# Fitting a helical minibinder to a bacterial PIN domain

A protein surface that mixes acidic side chains, nonpolar groups and exposed loop backbone poses a chemical problem: a partner must fit its shape while compensating for the water it strips from polar atoms. Here that surface belongs to a bacterial PIN domain-containing protein, and the candidate partner is a 63-residue minibinder.

Target sequence: MNLLLDTHALIWAANEPEKLPSAVRSAIEDPDNHIWISAVSAIEVAIKFRIGKLEGADELAKRFETVIAGFGFDQLPISVAHASLAGLLPFDHRDPFDRILIAQSQIEQYALVSNEKLFDQLGVIRFW

Starting binder: MSERERELVAELRRIYLELGRLGSSLSAFLRSKSPESLEVLEDDVEAMAAILRQARERARRRQ

The predicted pose of the binder on its target:
């Protein structure tokens, strides 16, 4: 499967993997799964670190590319199509980072790894 | 992907997940210095040692 981690799932994988459901941990460990990390998670992690909202994941913030490469995760850049769709999504969620992840999940047809049940209504396959 | 490559990816992902857990428990112990947080850290060290022993066994079988 192609799995796109939301930023929270990435932070937990890197710092508090016991907070991930066993199904998510097993999916991350399964070598036949392609695990994708959006560029939007890089900026979200960096902002959270800068403003003091990123507890215990300092290495992820400081060495983002190194950490995701160490897991064997693939980088997913943000395209103009991703950004354009994210801006047009017809729902009341104000977090632009989540809007980009949803748009990427829809366009790329990647299952979105997230505990946010509201995403089920937004045309993504959610894995949790 | 070859079967050997699959095993290496799975081992790498298990190691990196446990490294995150070990970093978290170490930080918790350093903040609290409590016997309870030290016990959690000890458990996480043992879990990492088990993962590494399994990885070493798989590497030996490949030789």
């Amino acid at each position: 499967m192609n799995l796109l981690l939301d930023t929270h799932a990435l932070i937990w994988a890197a710092n508090e993997p016991e907070k991930l459901p066993s199904a998510v941990r097993s999916a991350i460990e399964d070598p036949d799964n392609h695990i994708w990390i959006s560029a939007v998670s890089a900026i979200e992690v960096a902002i959270k670190f800068r403003i003091g909202k990123l507890e215990g994941a300092d290495e992820l913030a400081k060495r983002f590319e190194t950490v995701i490469a160490g897991f064997g995760f693939d980088q997913l850049p943000i395209s103009v199509a991703h950004a354009s769709l994210a801006g047009l999504l017809p729902f009341d969620h104000r977090d632009p980072f989540d809007r980009i992840l949803i748009a990427q999940s829809q366009i790329e047809q990647y299952a979105l790894v997230s505990n946010e049940k509201l995403f089920d209504q937004l045309g993504v396959i959610r894995f949790w | 992907m070859s079967e050997r490559e699959r095993e290496l990816v799975a081992e790498l992902r298990r190691i990196y997940l446990e490294l995150g857990r070990l970093g978290s428990s170490l930080s918790a112990f350093l903040r609290s210095k409590s016997p309870e947080s030290l016990e959690v850290l000890e458990d996480d060290v043992e879990a990492m040692a088990a993962i590494l022993r399994q990885a070493r066994e798989r590497a030996r079988r490949r030789q």

All structures and effects on binding are computed rather than measured. Each step modifies the template, meaning the best design so far. Residues belong to the binder unless identified as the target's.

## Step 1: Leu17Ala

The starting design has no reliable modelled placement on the target, so Leu17, in the first helix, has no assignable partners. The predicted affinity of the alanine variant, set against the template, comes out behind. Its placement is also uncertain, and loss of nonpolar surface is only a possible explanation.

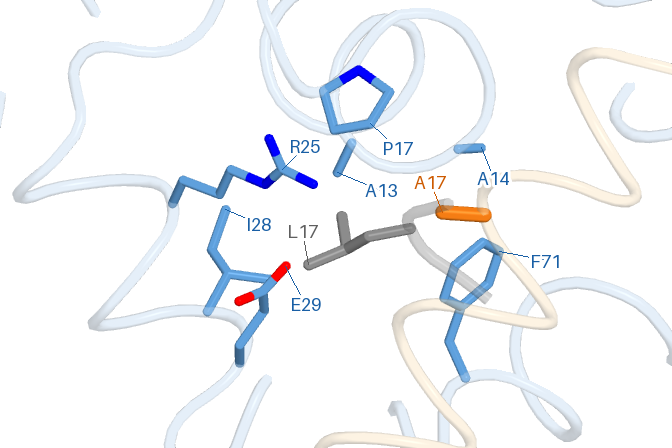
Leu17Ala, with the old side chain gray, the new one orange and target residues, including Ala13, Ile28 and Phe71, blue. Dashes in these pictures mark polar contacts in a single prediction; the text counts only contacts that most of the models share.

## Step 2: Leu17Gln

Glutamine offers a polar amide at roughly leucine's size. What this substitution does is reduce predicted binding. No dependable complex emerges to show why, but restoring bulk alone appears insufficient.

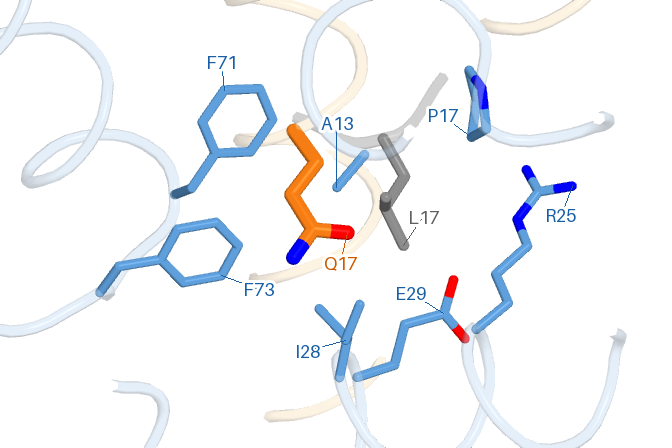
Leu17Gln with target Ile28, Phe71 and Phe73.

## Step 3: Leu17Ile + Arg21Ile

Two first-helix residues without known partners become β-branched isoleucines. The variant's predicted affinity decreases. Its contacts remain undefined, although isoleucine's lower helix propensity could matter at either position.

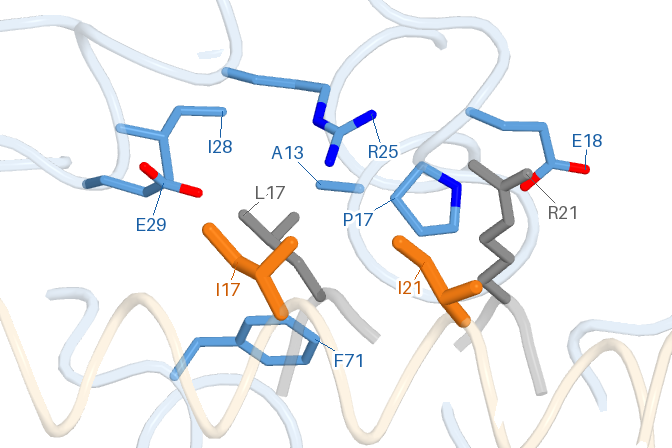
Leu17Ile + Arg21Ile with target Pro17, Glu18 and Ile28.

## Step 4: Ser27Arg

Ser27, farther along the first helix and likewise without assigned contacts, becomes a long cation. Per the model, binding moves sharply upward, and the variant becomes the template.

The complex is now well defined. Arg27 hydrogen-bonds to target Asn15 and to the backbone of target Asn15 and Gly56, while resting against that glycine. Its reach and multiple hydrogen-bond donors probably let it secure groups that serine cannot span.

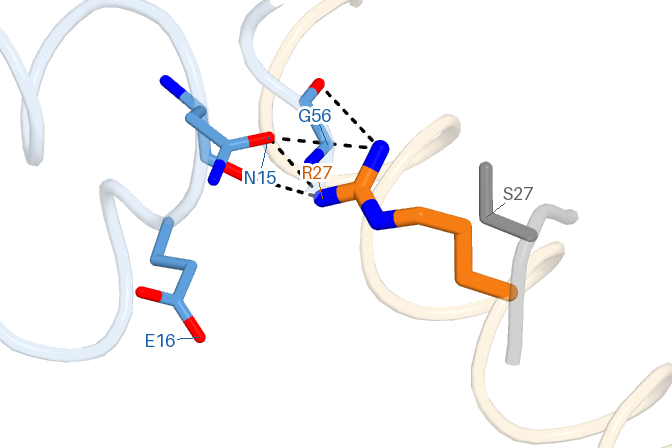
Ser27Arg with target Asn15, Glu16 and Gly56.

## Step 5: Val9Leu + Arg14His + Tyr16Asp + Ser24Ala

In the template, Val9 touches target Pro31, Arg14 meets target Glu29, and Tyr16 covers target Gly70 and Phe71. Ser24 lies against target Glu16 and hydrogen-bonds to target Glu18. The variant's computed affinity comes out far behind, and its placement becomes unreliable. Adding a carboxylate beside a nonpolar patch or removing the serine hydroxyl could be costly, but the effects cannot be separated.

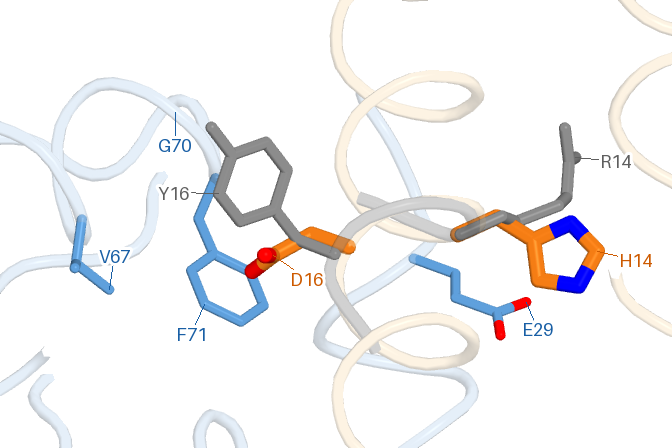
Tyr16Asp and Arg14His, superimposed on the template's pose, with target Glu29, Gly70 and Phe71.

## Step 6: Ala10Arg

Ala10 sits against target Pro31. Substituting arginine leaves predicted binding essentially as it was, and the template keeps alanine. Arginine touches the same proline without finding another partner, which may explain the tie.

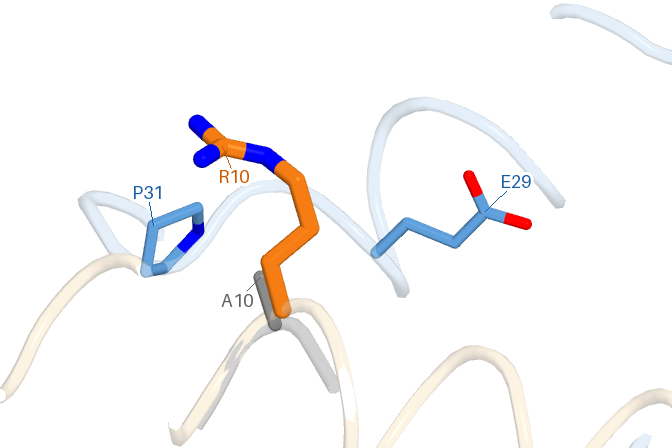
Ala10Arg with target Glu29 and Pro31.

## Step 7: Arg6Lys + Ser24Ala + Arg27Phe + Arg31Lys

Arg6 touches target Pro31 and forms a salt bridge with target Asp32, while Arg31 pairs with target Glu55. Ser24 and Arg27 supply the hydrogen bonds already described. The variant's expected affinity decreases greatly, and no clear binding arrangement survives. The lysines preserve charge, but alanine and phenylalanine cannot reproduce those hydrogen bonds, a plausible part of the loss.

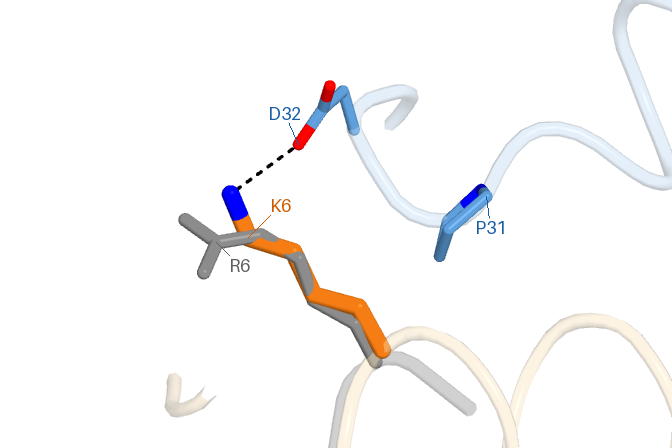
Arg6Lys with target Pro31 and Asp32.

## Step 8: Val9Ala + Arg13Leu + Leu17Ile + Gly20Ile

Val9 contacts target Pro31. Arg13 leans on target Glu29 and hydrogen-bonds to the backbone of target Ile28, Asp30, Asn33, Phe71 and Gly72. Leu17 nestles among target Ala13, Ile28, Glu29 and Phe71, and Gly20 grazes target Ala14, Asn15 and Pro17.

Modelled binding moves steeply downward, leaving no trustworthy placement. Leucine cannot replace the Arg13 hydrogen bonds, and isoleucine may crowd position 20, though neither change is tested alone.

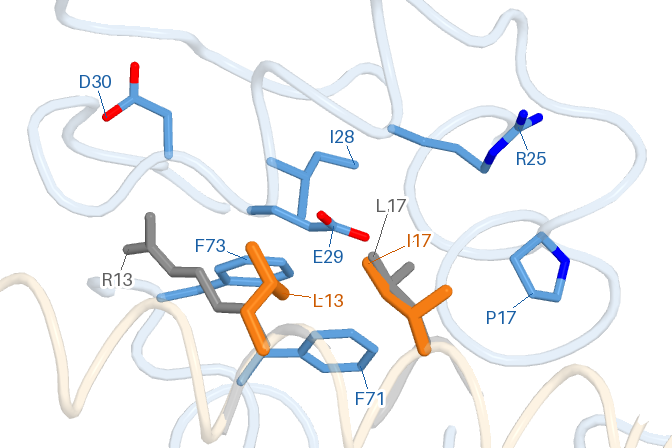
Arg13Leu and Leu17Ile, superimposed on the template's pose, with target Ile28, Asp30 and Phe71.

## Step 9: Ala10Leu

The alanine beside target Pro31 now becomes leucine. In predicted affinity, this variant comes out far behind the template, and its position on the target is unresolved. The contacts do not explain this. Size alone is an unlikely cause, since the longer arginine is tolerated.

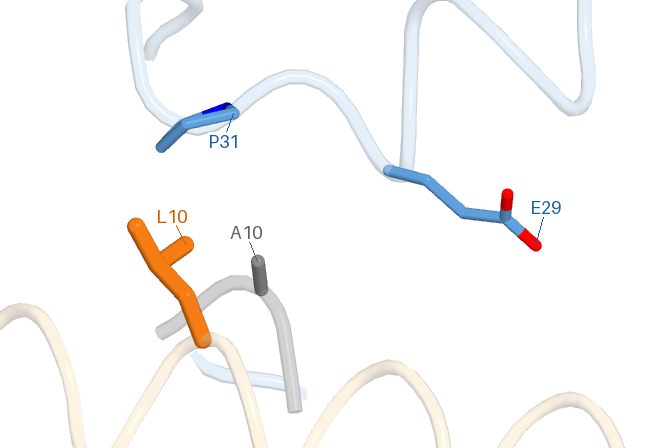
Ala10Leu with target Glu29 and Pro31.

## Step 10: Tyr16Lys

Lysine replaces the ring lying over target Gly70 and Phe71. The substitution leaves computed binding about where it was and is not retained. Lysine touches both residues, suggesting that the contact does not require an aromatic group.

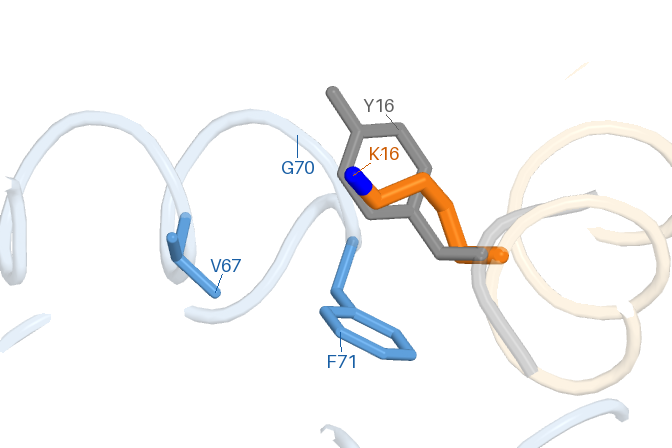
Tyr16Lys with target Val67, Gly70 and Phe71.

## Step 11: Arg27Ser + Leu30Arg + Ser37Asp + Val40Ala

Arg27 engages target Asn15 and Gly56, whereas Leu30 and the second-helix residues Ser37 and Val40 have no persistent target partners. The variant's predicted affinity decreases.

None of the replacements makes a lasting target contact. Leu17 gains contact with target Pro17, but Ser24 loses its hydrogen bond to target Glu18. Given step 4, removal of Arg27 is the likeliest cause.

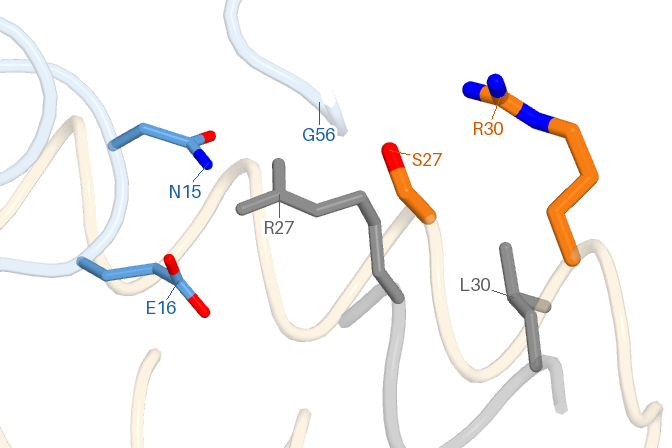
Arg27Ser and Leu30Arg with target Asn15, Glu16 and Gly56.

## Step 12: Tyr16Ala

The side chain covering target Gly70 and Phe71 shrinks to a methyl group. Per the model, binding moves neither appreciably up nor down, so tyrosine stays. Ala16 still touches target Phe71, and Leu12 now reaches it too, perhaps compensating for the missing ring.

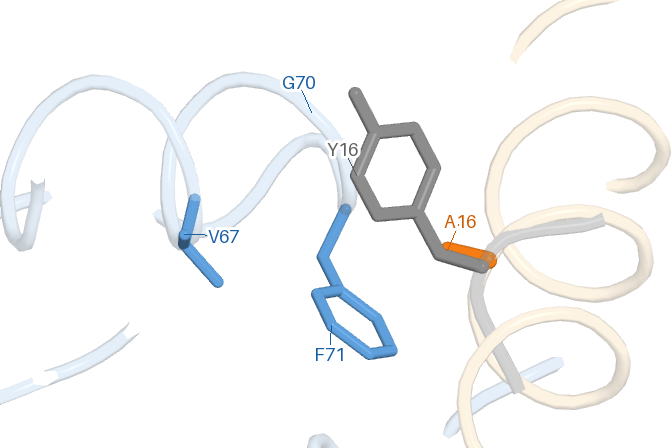
Tyr16Ala with target Val67, Gly70 and Phe71.

## Step 13: Leu19Lys

Leu19, in the first helix, has no consistent contact with the target. The lysine variant's predicted affinity comes out ahead, and it becomes the template. Lys19 forms a salt bridge with target Glu59, so the gain probably comes from reaching a carboxylate that leucine cannot pair with.

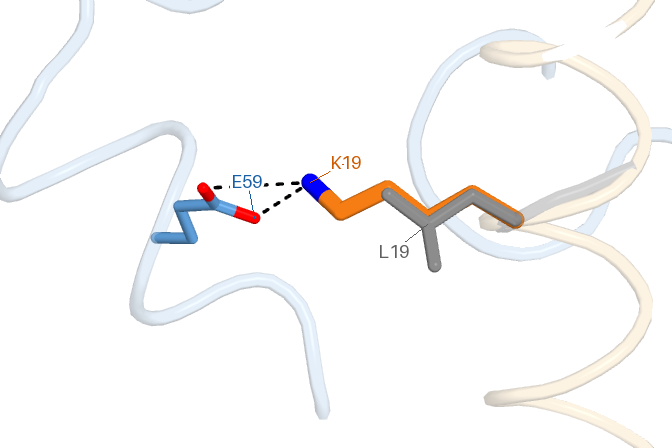
Leu19Lys with target Glu59.

## Step 14: Arg6His + Leu17Glu

Arg6 meets target Pro31 and Asp32, and Leu17 occupies the patch around target Ile28 and Phe71. Together the substitutions greatly reduce predicted binding, and the complex loses its definition. Shorter and mostly neutral, histidine probably forfeits the salt bridge, while glutamate would bring charge into a largely nonpolar site beside target Glu29. Either or both could be responsible.

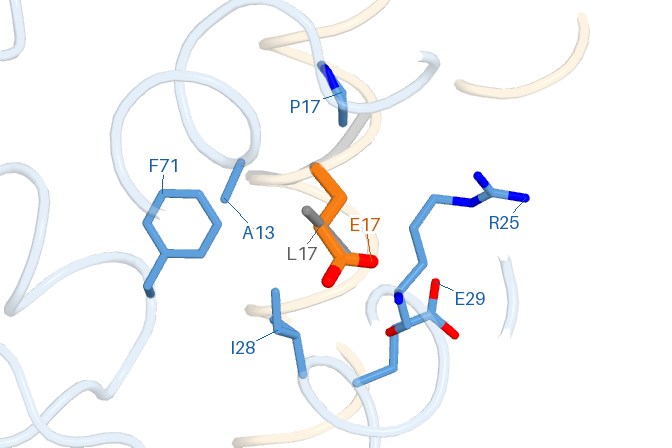
Leu17Glu, superimposed on the template's pose, with target Ile28, Glu29 and Phe71.

## Step 15: Leu12Lys + Asp44Ala

Leu12 only brushes target Gly70, and Asp44, in the second helix, has no stable target partner. The variant's computed affinity increases, and both substitutions are carried forward.

Lys12 hydrogen-bonds to the backbone of target Ala69, while Ala44 remains unengaged. Target Arg25 also gains packing from binder Leu17 and a salt bridge with binder Glu18. These contacts may help, as may removing negative charge from a binder facing an acidic surface, so the credit stays with the pair.

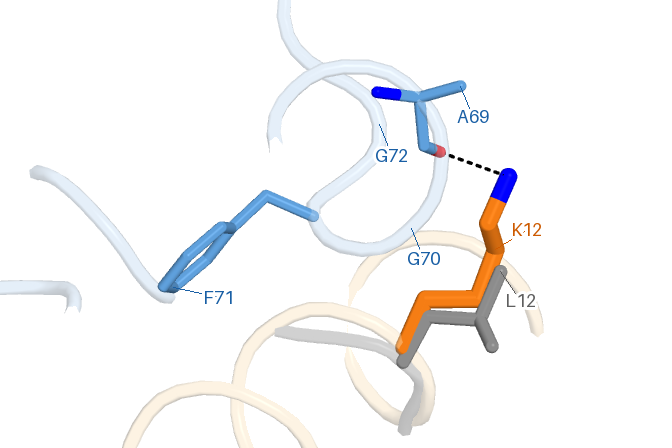
Leu12Lys with target Ala69, Gly70 and Phe71.

## Step 16: Ala10Arg + Glu11Ala + Glu18Gln + Leu30Gln

Ala10 touches target Pro31, and binder Glu18 pairs with target Arg25. Glu11 and Leu30 lack regular target contacts. Modelled binding moves upward, and all four substitutions enter the template.

Arg10 keeps the proline contact, while the other replacements have no lasting partners. Arg21 shifts from target Pro17 to target Glu18, gaining packing and a salt bridge, and the contacts just made with target Arg25 disappear. Because Ala10Arg alone was neutral on an earlier template, the combined rise in positive charge or the new Arg21 pairing may explain the gain.

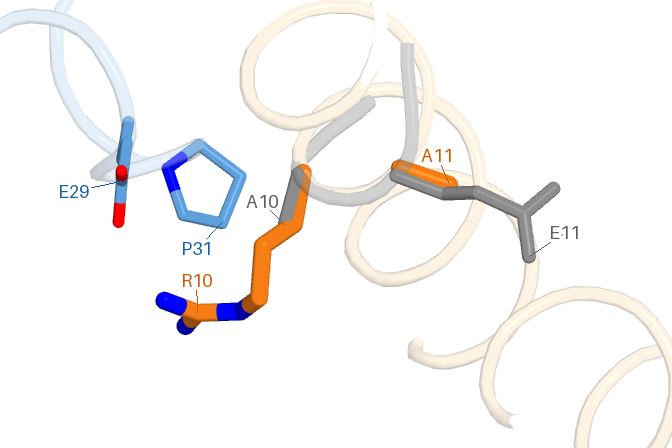
Ala10Arg and Glu11Ala with target Glu29 and Pro31.

## The resulting design

The best design carries Ala10Arg + Glu11Ala + Leu12Lys + Glu18Gln + Leu19Lys + Ser27Arg + Leu30Gln + Asp44Ala. It has a confidently modelled interface and is predicted to bind far better than the starting design.

Final binder: MSERERELVRAKRRIYLQKGRLGSSLRAFQRSKSPESLEVLEDAVEAMAAILRQARERARRRQ

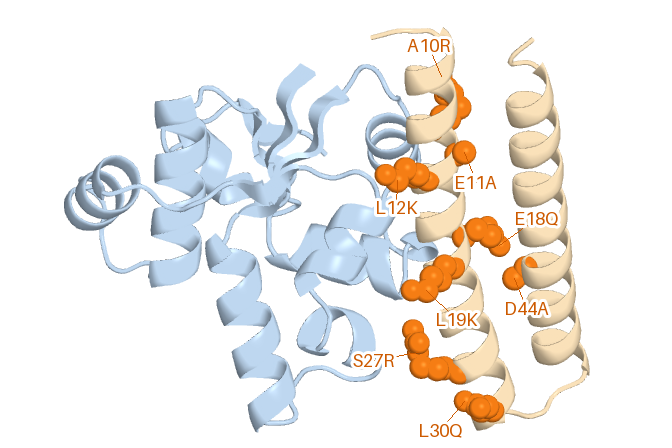
The final complex, with the target pale blue, the binder pale orange and side chains that differ from the start as orange spheres.

## What this target wants from a binder

The predictions favor a helix with a nonpolar contact at its centre and long cationic side chains on either side. Arg27, reaching target Asn15 and Gly56, and Lys19, pairing with target Glu59, have the support of single substitutions. Leucine is preferred at position 17, against target Ala13, Ile28 and Phe71.

The modelled interface also uses Arg13 to bind target backbone, Arg6 and Arg21 to pair with target Asp32 and Glu18, and the Ser24 hydroxyl to engage that same glutamate. Val9 and Arg14 add packing against target Pro31 and Glu29. These positions were changed only in combinations, so their individual importance is less certain.

Position 16 accepts tyrosine, lysine or alanine, and position 10 accepts alanine or arginine. The predictions argue against leucine at 10, a small or polar residue at 17, and changes that strip the hydrogen-bond donors from 13 or 27.